User: The target is TreF, from Archaea: MKTYLMIWYNSDGGATPSEIKNRLMSLGFQPIQGPYDYVYDWGDNVDVYEILEFGDKVHLSLQDMGVIFKLETSEGYH
The starting nanobody, numbered sequentially, is: DVQLQASGGGSVQAGGSLRLSCVASQNISNIITVGWYRQVPGSQRERVALIIGDSIKYAGSVEGRFTISRDNAKNSIYLQMNNLKPEDSAVYYCRANHGTAYWGQGTQVTVSS

In silico complex, binder last:
């Protein structure tokens, strides 16, 4: 189970890409190439409540950084 | 990378108590998700207790009897298990999730009637 993040930066007054990367990596995201910008790997044995509460934490952590983001959680390629 | 060392298991009579400890190899203050799981041979590993940021979740079968806590200064995660029952017998694993899942080696808990 993996949570993917795609992010859109604001050119007017938002946090820098480096600041946002540092914030996301401090939450445990790793940068990736492809249709998403970051990934968080739950491994096996994840509860849906963990995913939901993590999503809330991501939202709260980014809400003051002037970005738009999308989270998608999927099993990936098992 | 986080390495986890679980301890505190043992044998106890029903109604007894045990305290499990899990020590991390590095500072865990920035790790959002930590918890305890248990497994009986032949069954899937099940969630027992979880800390996600400020929220705590328990399995229904242990709520009111078990208490999870963390001490970031000691890089430790605890599970206080009270009023133990034979069905609590299992190998208990701690978990920390930070970009990937990290697992302790397990500690055996055996509750006899």
């Amino acid at each position: 189970m993996k949570t993917y993040l795609m992010i859109w930066y604001n050119s007017d007054g938002g946090a820098t890409p480096s600041e946002i990367k540092n914030r996301l990596m401090s939450l445990g995201f790793q940068p990736i190439q492809g249709p998403y910008d970051y990934v968080y790997d739950w491994g096996d044995n994840v509860d849906v409540y963990e995913i939901l509460e993590f999503g809330d934490k991501v939202h709260l952590s980014l809400q003051d950084m002037g970005v738009i983001f999308k989270l998608e959680t999927s099993e990936g390629y098992h | 990378d986080v390495q986890l060392q679980a301890s505190g298991g043992g044998s106890v009579q029903a109604g007894g108590s045990l305290r499990l400890s899990c020590v991390a190899s590095q500072n865990i203050s920035n790790i959002i998700t930590v918890g305890w799981y248990r497994q009986v041979p032949g069954s899937q590993r099940e969630r027992v207790a979880l800390i996600i940021g400020d929220s705590i979740k328990y399995a229904g079968s242990v709520e009111g009897r078990f208490t999870i806590s963390r001490d970031n200064a000691k890089n430790s995660i605890y599970l206080q298990m009270n009023n133990l029952k034979p069905e609590d017998s299992a190998v208990y694993y701690c978990r920390a999730n930070h970009g990937t899942a990290y697992w302790g080696q397990g500690t055996q808990v055996t509750v006899s009637s």

Expert: All structures and binding outcomes here are computed predictions, and none has been measured.

User: Should Ala101Pro, in the binder's CDR3, be considered a downgrade from the starting design?

Expert: The start has no reliable pose, so Ala101 has no defined contacts. The mutant is a predicted upgrade and becomes the baseline. Pro101 rests against target Trp42 and Gly43, and its ring may stiffen the loop.

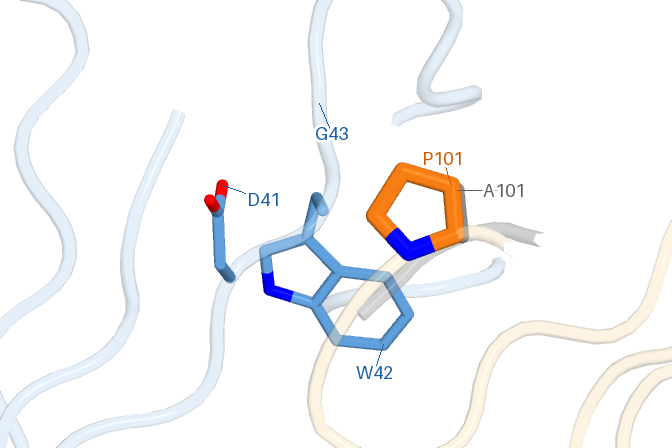
Ala101Pro beside target Asp41, Trp42 and Gly43, with the old side chain gray, the new one orange and the target blue. Here and below, any dashes link polar atoms that lie close in one sampled model; the description keeps to bonds found in a majority of the models.

User: Binder Asn97 hydrogen-bonds to target Tyr40 and the Asp41 backbone, and touches Trp42. Would Asn97Tyr compromise the hold?

Expert: Yes, severely, in the prediction. No convincing pose remains, perhaps because the rigid ring cannot fit against this target strand.

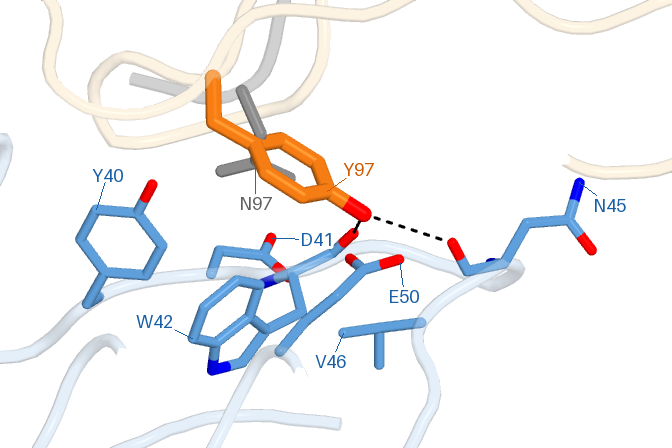
Asn97Tyr near target Tyr40, Asp41 and Trp42.

User: Binder Ile32, in CDR1, lies against target Phe54 and Lys57. True or false: Ile32Phe costs binding.

Expert: False; predicted binding improves, and the replacement is kept. Phe32 also reaches target Glu53, probably covering more of the helix. Binder Thr33 gains a hydrogen bond to target Glu50, and the binder's CDR2 meets target Asp47.

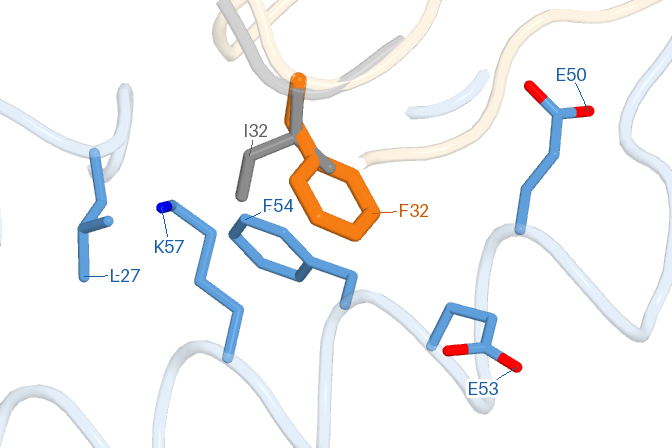
Ile32Phe with target Glu53, Phe54 and Lys57.

User: Binder Thr33 also presses against that Glu50. Would Thr33Ser bind better or worse than the baseline?

Expert: Worse, by prediction. Serine keeps the hydrogen bond but loses the packing, and CDR3 loses contacts with target Asp41. Threonine's methyl probably helps seat the binder.

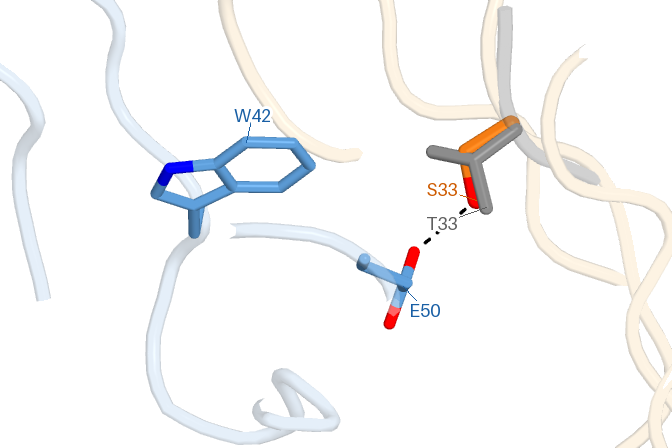
Thr33Ser near target Trp42 and Glu50.

User: Binder His98 touches target Leu27 and Gly28. Is His98Tyr, together with Asn97Thr at the Tyr40 strand, a downgrade?

Expert: Yes, a predicted downgrade. Tyr98 adds hydrogen bonds to the backbone of target Met25 and Ser26, but Thr97 lacks asparagine's side-chain bonds to Tyr40 and Asp41. That loss may outweigh the gain, though neither replacement is isolated.

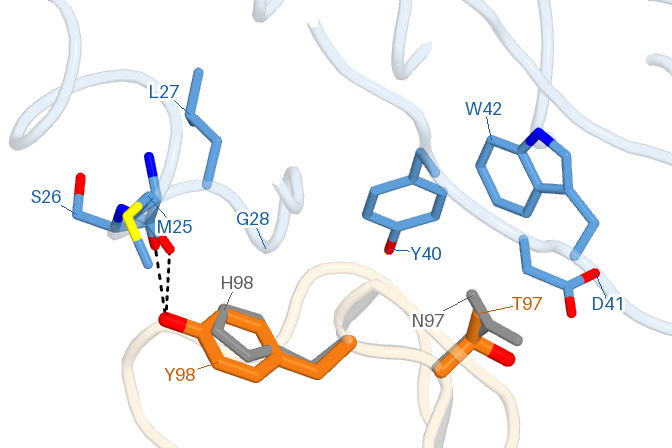
Asn97Thr and His98Tyr with target Met25, Ser26, Tyr40 and Asp41.

User: Would Thr33Ile, at the binder's contact with target Glu50, compromise the hold?

Expert: Yes, the modelled hold weakens. Ile33 touches target Trp42 and Glu50 but cannot hydrogen-bond to the carboxylate. The site seems to want both hydroxyl and methyl.

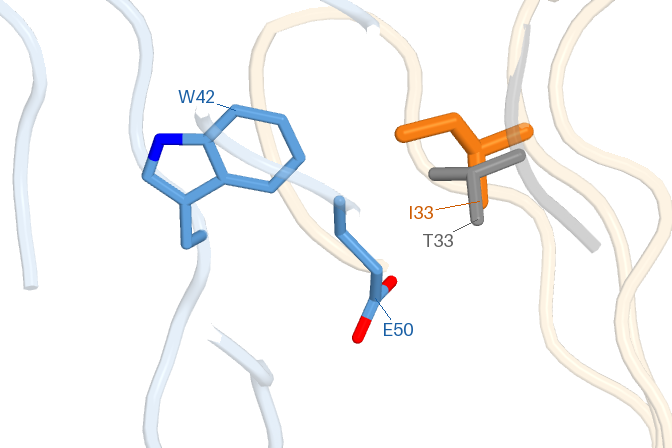
Thr33Ile beside target Trp42 and Glu50.

User: Binder Ile52 sits on target Tyr49, Glu50 and Glu53, and His98 on Leu27 and Gly28. True or false: Ile52Asn with His98Leu costs binding.

Expert: True, predicted binding drops. Asn52 hydrogen-bonds to Glu53 and the Glu50 backbone but leaves Tyr49, while Leu98 keeps only Gly28. Lost nonpolar coverage at either site could be responsible.

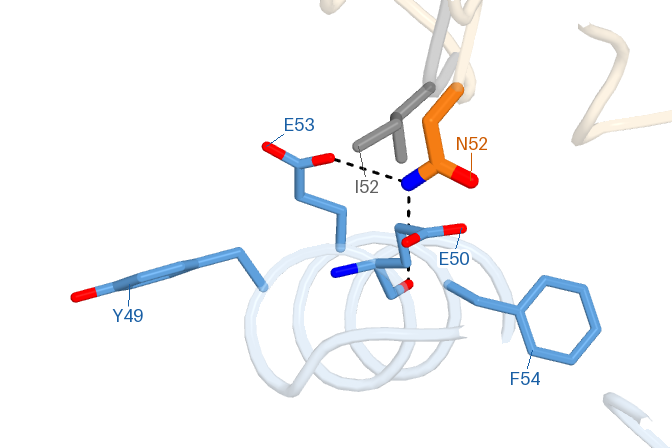
Ile52Asn with target Tyr49, Glu50 and Glu53.

User: Would Asn97Glu, where the binder bonds to target Tyr40 and Asp41, bind better or worse?

Expert: Far worse, as computed, with no credible pose. Glutamate cannot donate a hydrogen bond as the amide does, and probably brings negative charge too close to Asp41.

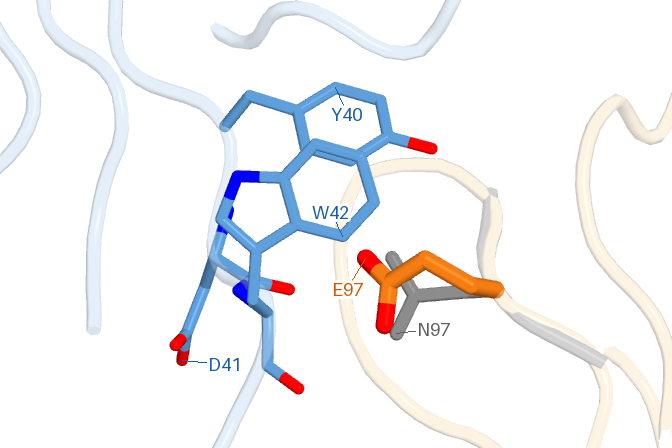
Asn97Glu near target Tyr40, Asp41 and Trp42.

User: Binder Ser55 only grazes target Glu53, as Thr100 does Asp41. Is Ser55Ile with Thr100Arg a downgrade?

Expert: No, it is a predicted upgrade, and both enter the baseline. Ile55 packs against Glu53, while Arg100 still only brushes Asp41. Added packing or positive charge near an acidic surface could help, but the credit cannot be divided.

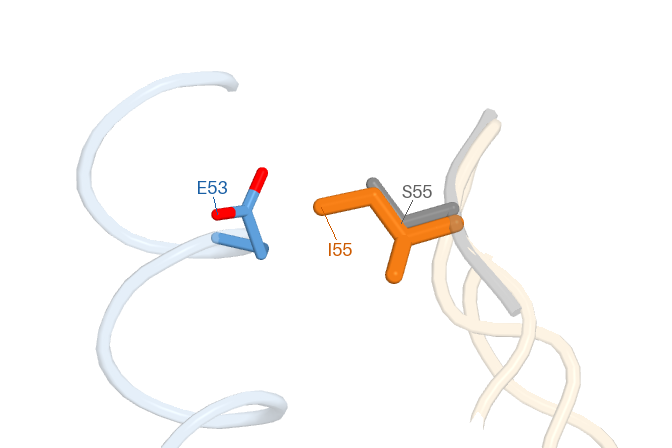
Ser55Ile beside target Glu53.

User: The binder's Lys57 forms a salt bridge with target Asp47 and touches Tyr49. Would Lys57Leu, with Asn97Met at the Tyr40 strand, compromise the hold?

Expert: Unlikely; the predicted hold stays about the same, and the baseline stands. Leu57 keeps only Tyr49. Met97 keeps the backbone bond to Tyr40 and lies against Tyr40 and Trp42. Its flexible packing, or new binder contacts with target Asn45, may offset the lost polar bonds.

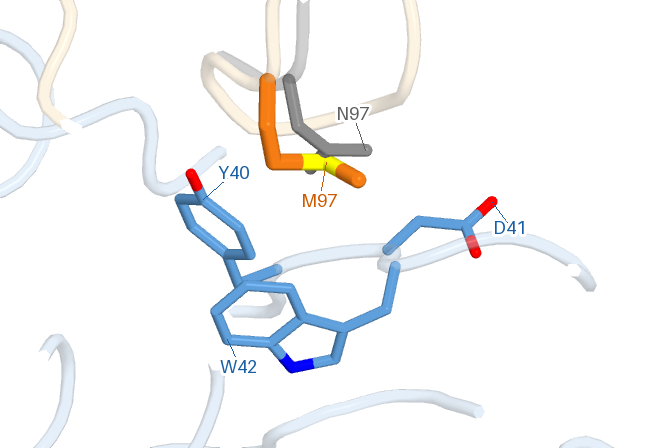
Asn97Met with target Tyr40, Asp41 and Trp42.

User: True or false: His98Phe, at the binder's contact with target Leu27 and Gly28, costs binding.

Expert: False; predicted binding is retained without a gain, so histidine stays. Phe98 keeps both contacts and adds target Ser26, suggesting that either flat ring fits.

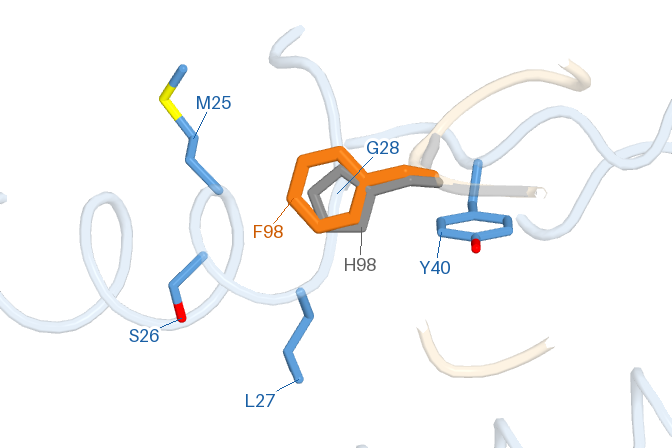
His98Phe near target Ser26, Leu27 and Gly28.

User: Binder Pro101 now covers target Asp41, Trp42 and Gly43, and Thr33 bonds to Glu50. Would Thr33Ile with Pro101Val bind better or worse?

Expert: Much worse, by prediction. Ile33 again loses the hydrogen bond, and Val101 touches only Trp42. Valine probably lacks the shape and rigidity that fit proline to this strand.

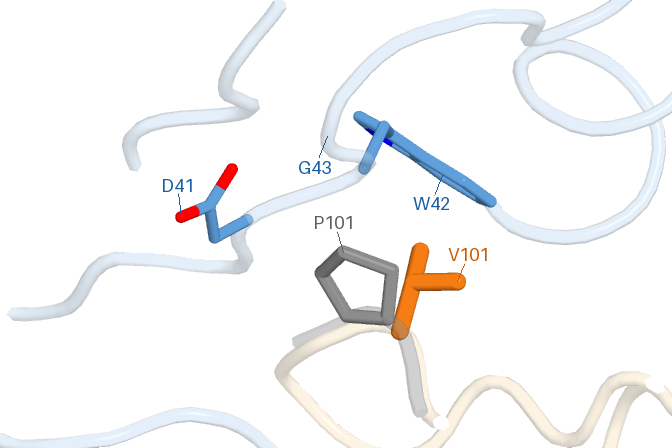
Pro101Val with target Asp41, Trp42 and Gly43.

User: Is Thr33Ile alone, facing target Glu50, a downgrade from this baseline?

Expert: Yes, a predicted downgrade, again trading the Glu50 bond for contact with target Trp42. The drop is smaller than with the pair, suggesting that Pro101Val does harm of its own.

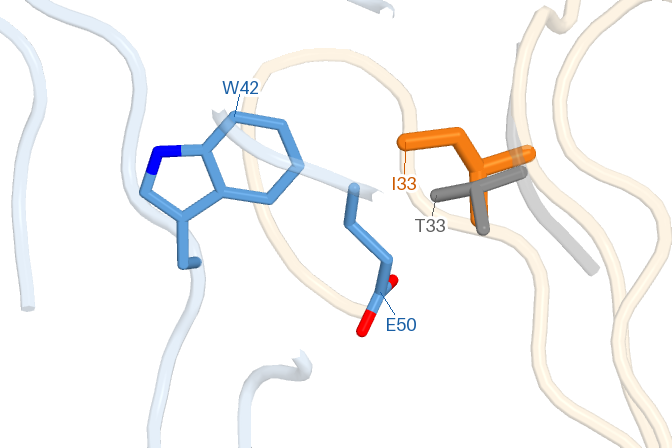
Thr33Ile near target Trp42 and Glu50.

User: Binder Arg95 forms a salt bridge with target Glu50, and Ile52 spans Tyr49, Glu50 and Glu53. Would Ile52Pro with Arg95Asn compromise the hold?

Expert: Yes, the modelled hold weakens greatly. Pro52 keeps only Glu50, Asn95 makes no lasting contact, and binder Thr33 leaves Glu50. Binder Arg47 picks up a salt bridge to that glutamate, apparently too little to compensate. Either replacement could be responsible.

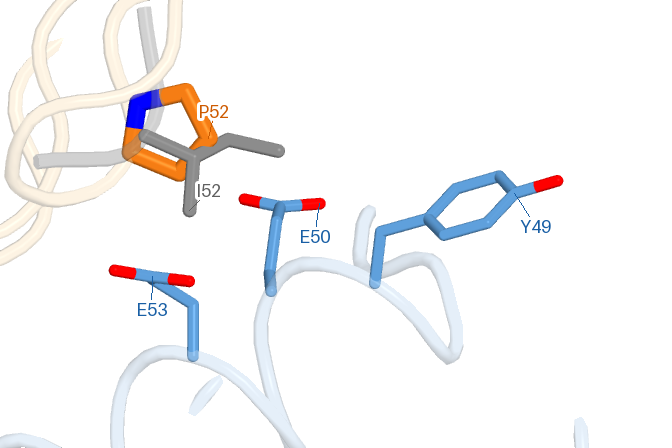
Ile52Pro with target Tyr49, Glu50 and Glu53.

User: True or false: Asn97Thr with His98Leu, where the binder meets the target's Tyr40 strand, Leu27 and Gly28, costs binding.

Expert: True, with a large predicted loss. Thr97 gives up the side-chain hydrogen bonds and Leu98 loses Leu27. The earlier pairing with Tyr98 suffers less, hinting that a ring helps at 98, though the baselines differ.

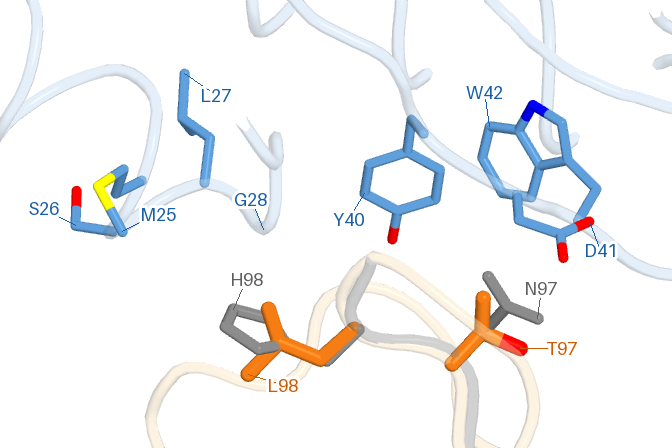
Asn97Thr and His98Leu with target Leu27, Gly28, Tyr40 and Asp41.

User: Binder Phe32 covers target Glu53, Phe54 and Lys57. Would Phe32Leu, with Asn97Ser at the Tyr40 strand, bind better or worse?

Expert: Worse, as computed. Leu32 no longer reaches target Lys57, and Ser97 keeps the Tyr40 bonds but loses Asp41 and Trp42. Both side chains may simply be too small.

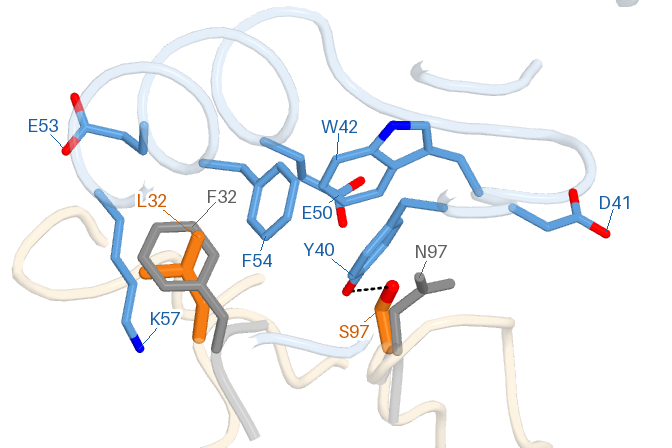
Phe32Leu and Asn97Ser with target Tyr40, Trp42, Phe54 and Lys57.

User: Binder Gly99 bonds backbone to backbone with target Asp41, and Pro101 covers Asp41 through Gly43. Is Gly99Ser with Pro101Tyr a downgrade?

Expert: Yes, a large predicted downgrade. Ser99 adds a bond to Asp41, but Tyr101 finds no stable contact, and the pose shifts, losing contacts with target Val46 and Asp47. Either replacement might reshape the loop.

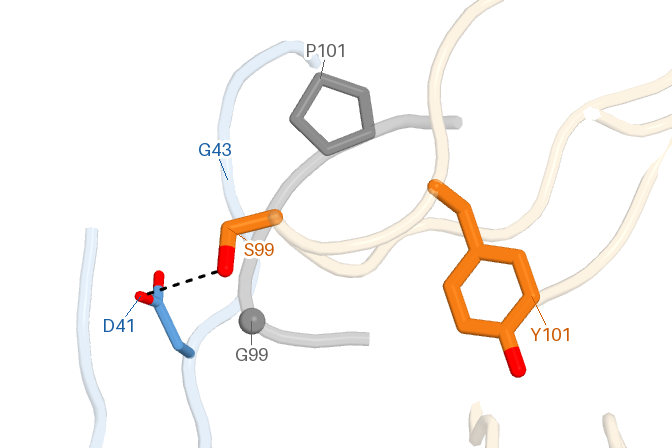
Gly99Ser and Pro101Tyr near target Asp41 and Gly43, with the old binder laid onto the new pose.

User: Would Gly99Asn, at that backbone bond to target Asp41, compromise the hold?

Expert: Yes, the predicted hold weakens. Asn99 keeps the bond and adds target Gly28 and Gln30, so the contacts don't explain the loss. The loop may need glycine's backbone freedom.

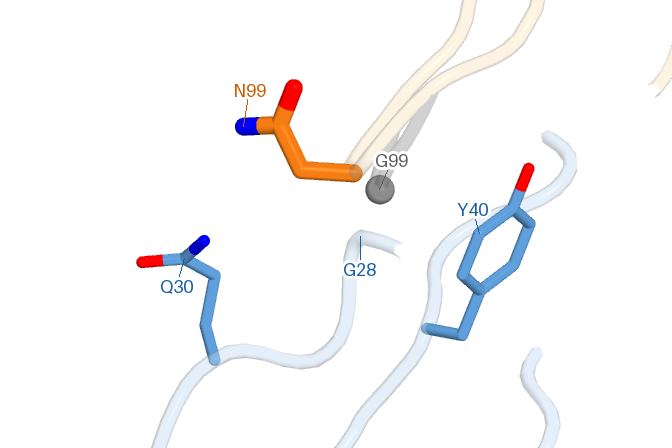
Gly99Asn near target Gly28, Gln30 and Tyr40.

User: Which design is best overall?

Expert: The one carrying Ile32Phe, Ser55Ile, Thr100Arg and Ala101Pro. It is predicted to bind far better than the start, with moderate confidence in its interface.

Its sequence is: DVQLQASGGGSVQAGGSLRLSCVASQNISNIFTVGWYRQVPGSQRERVALIIGDIIKYAGSVEGRFTISRDNAKNSIYLQMNNLKPEDSAVYYCRANHGRPYWGQGTQVTVSS

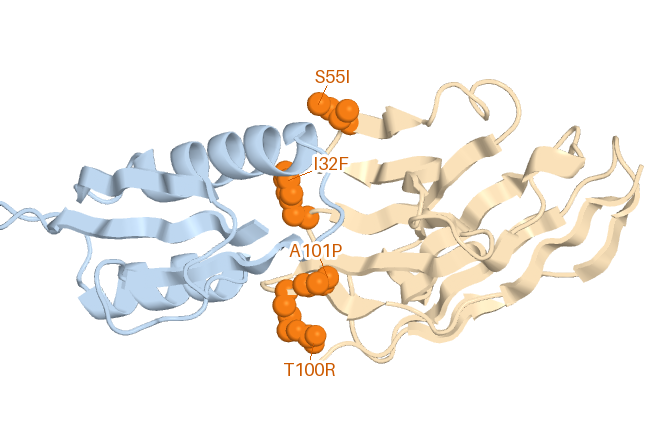
The final complex, with the target pale blue, the binder pale orange and side chains that differ from the start as orange spheres.

User: What does this target want from a binder?

Expert: Along the target's Tyr40 to Gly43 strand, the predictions favor a CDR3 with asparagine's amide at 97, glycine at 99 and proline at 101. Methionine at 97 is tolerated alongside Lys57Leu. At 98, histidine or phenylalanine suits target Leu27 and Gly28.

On the target helix, they favor an aromatic ring at binder 32 against Phe54, and nonpolar bulk at 52 and possibly 55 against Tyr49 and Glu53. Target Glu50 is best met by binder Thr33, with Arg95 supplying a salt bridge. Binder Arg47 and Lys57 pair with target Asp47, though the lysine appears replaceable.

The predictions disfavor tyrosine or glutamate at binder 97, serine or isoleucine at 33, and replacing Gly99 or Pro101. Extra contacts seldom make up for disturbing these positions.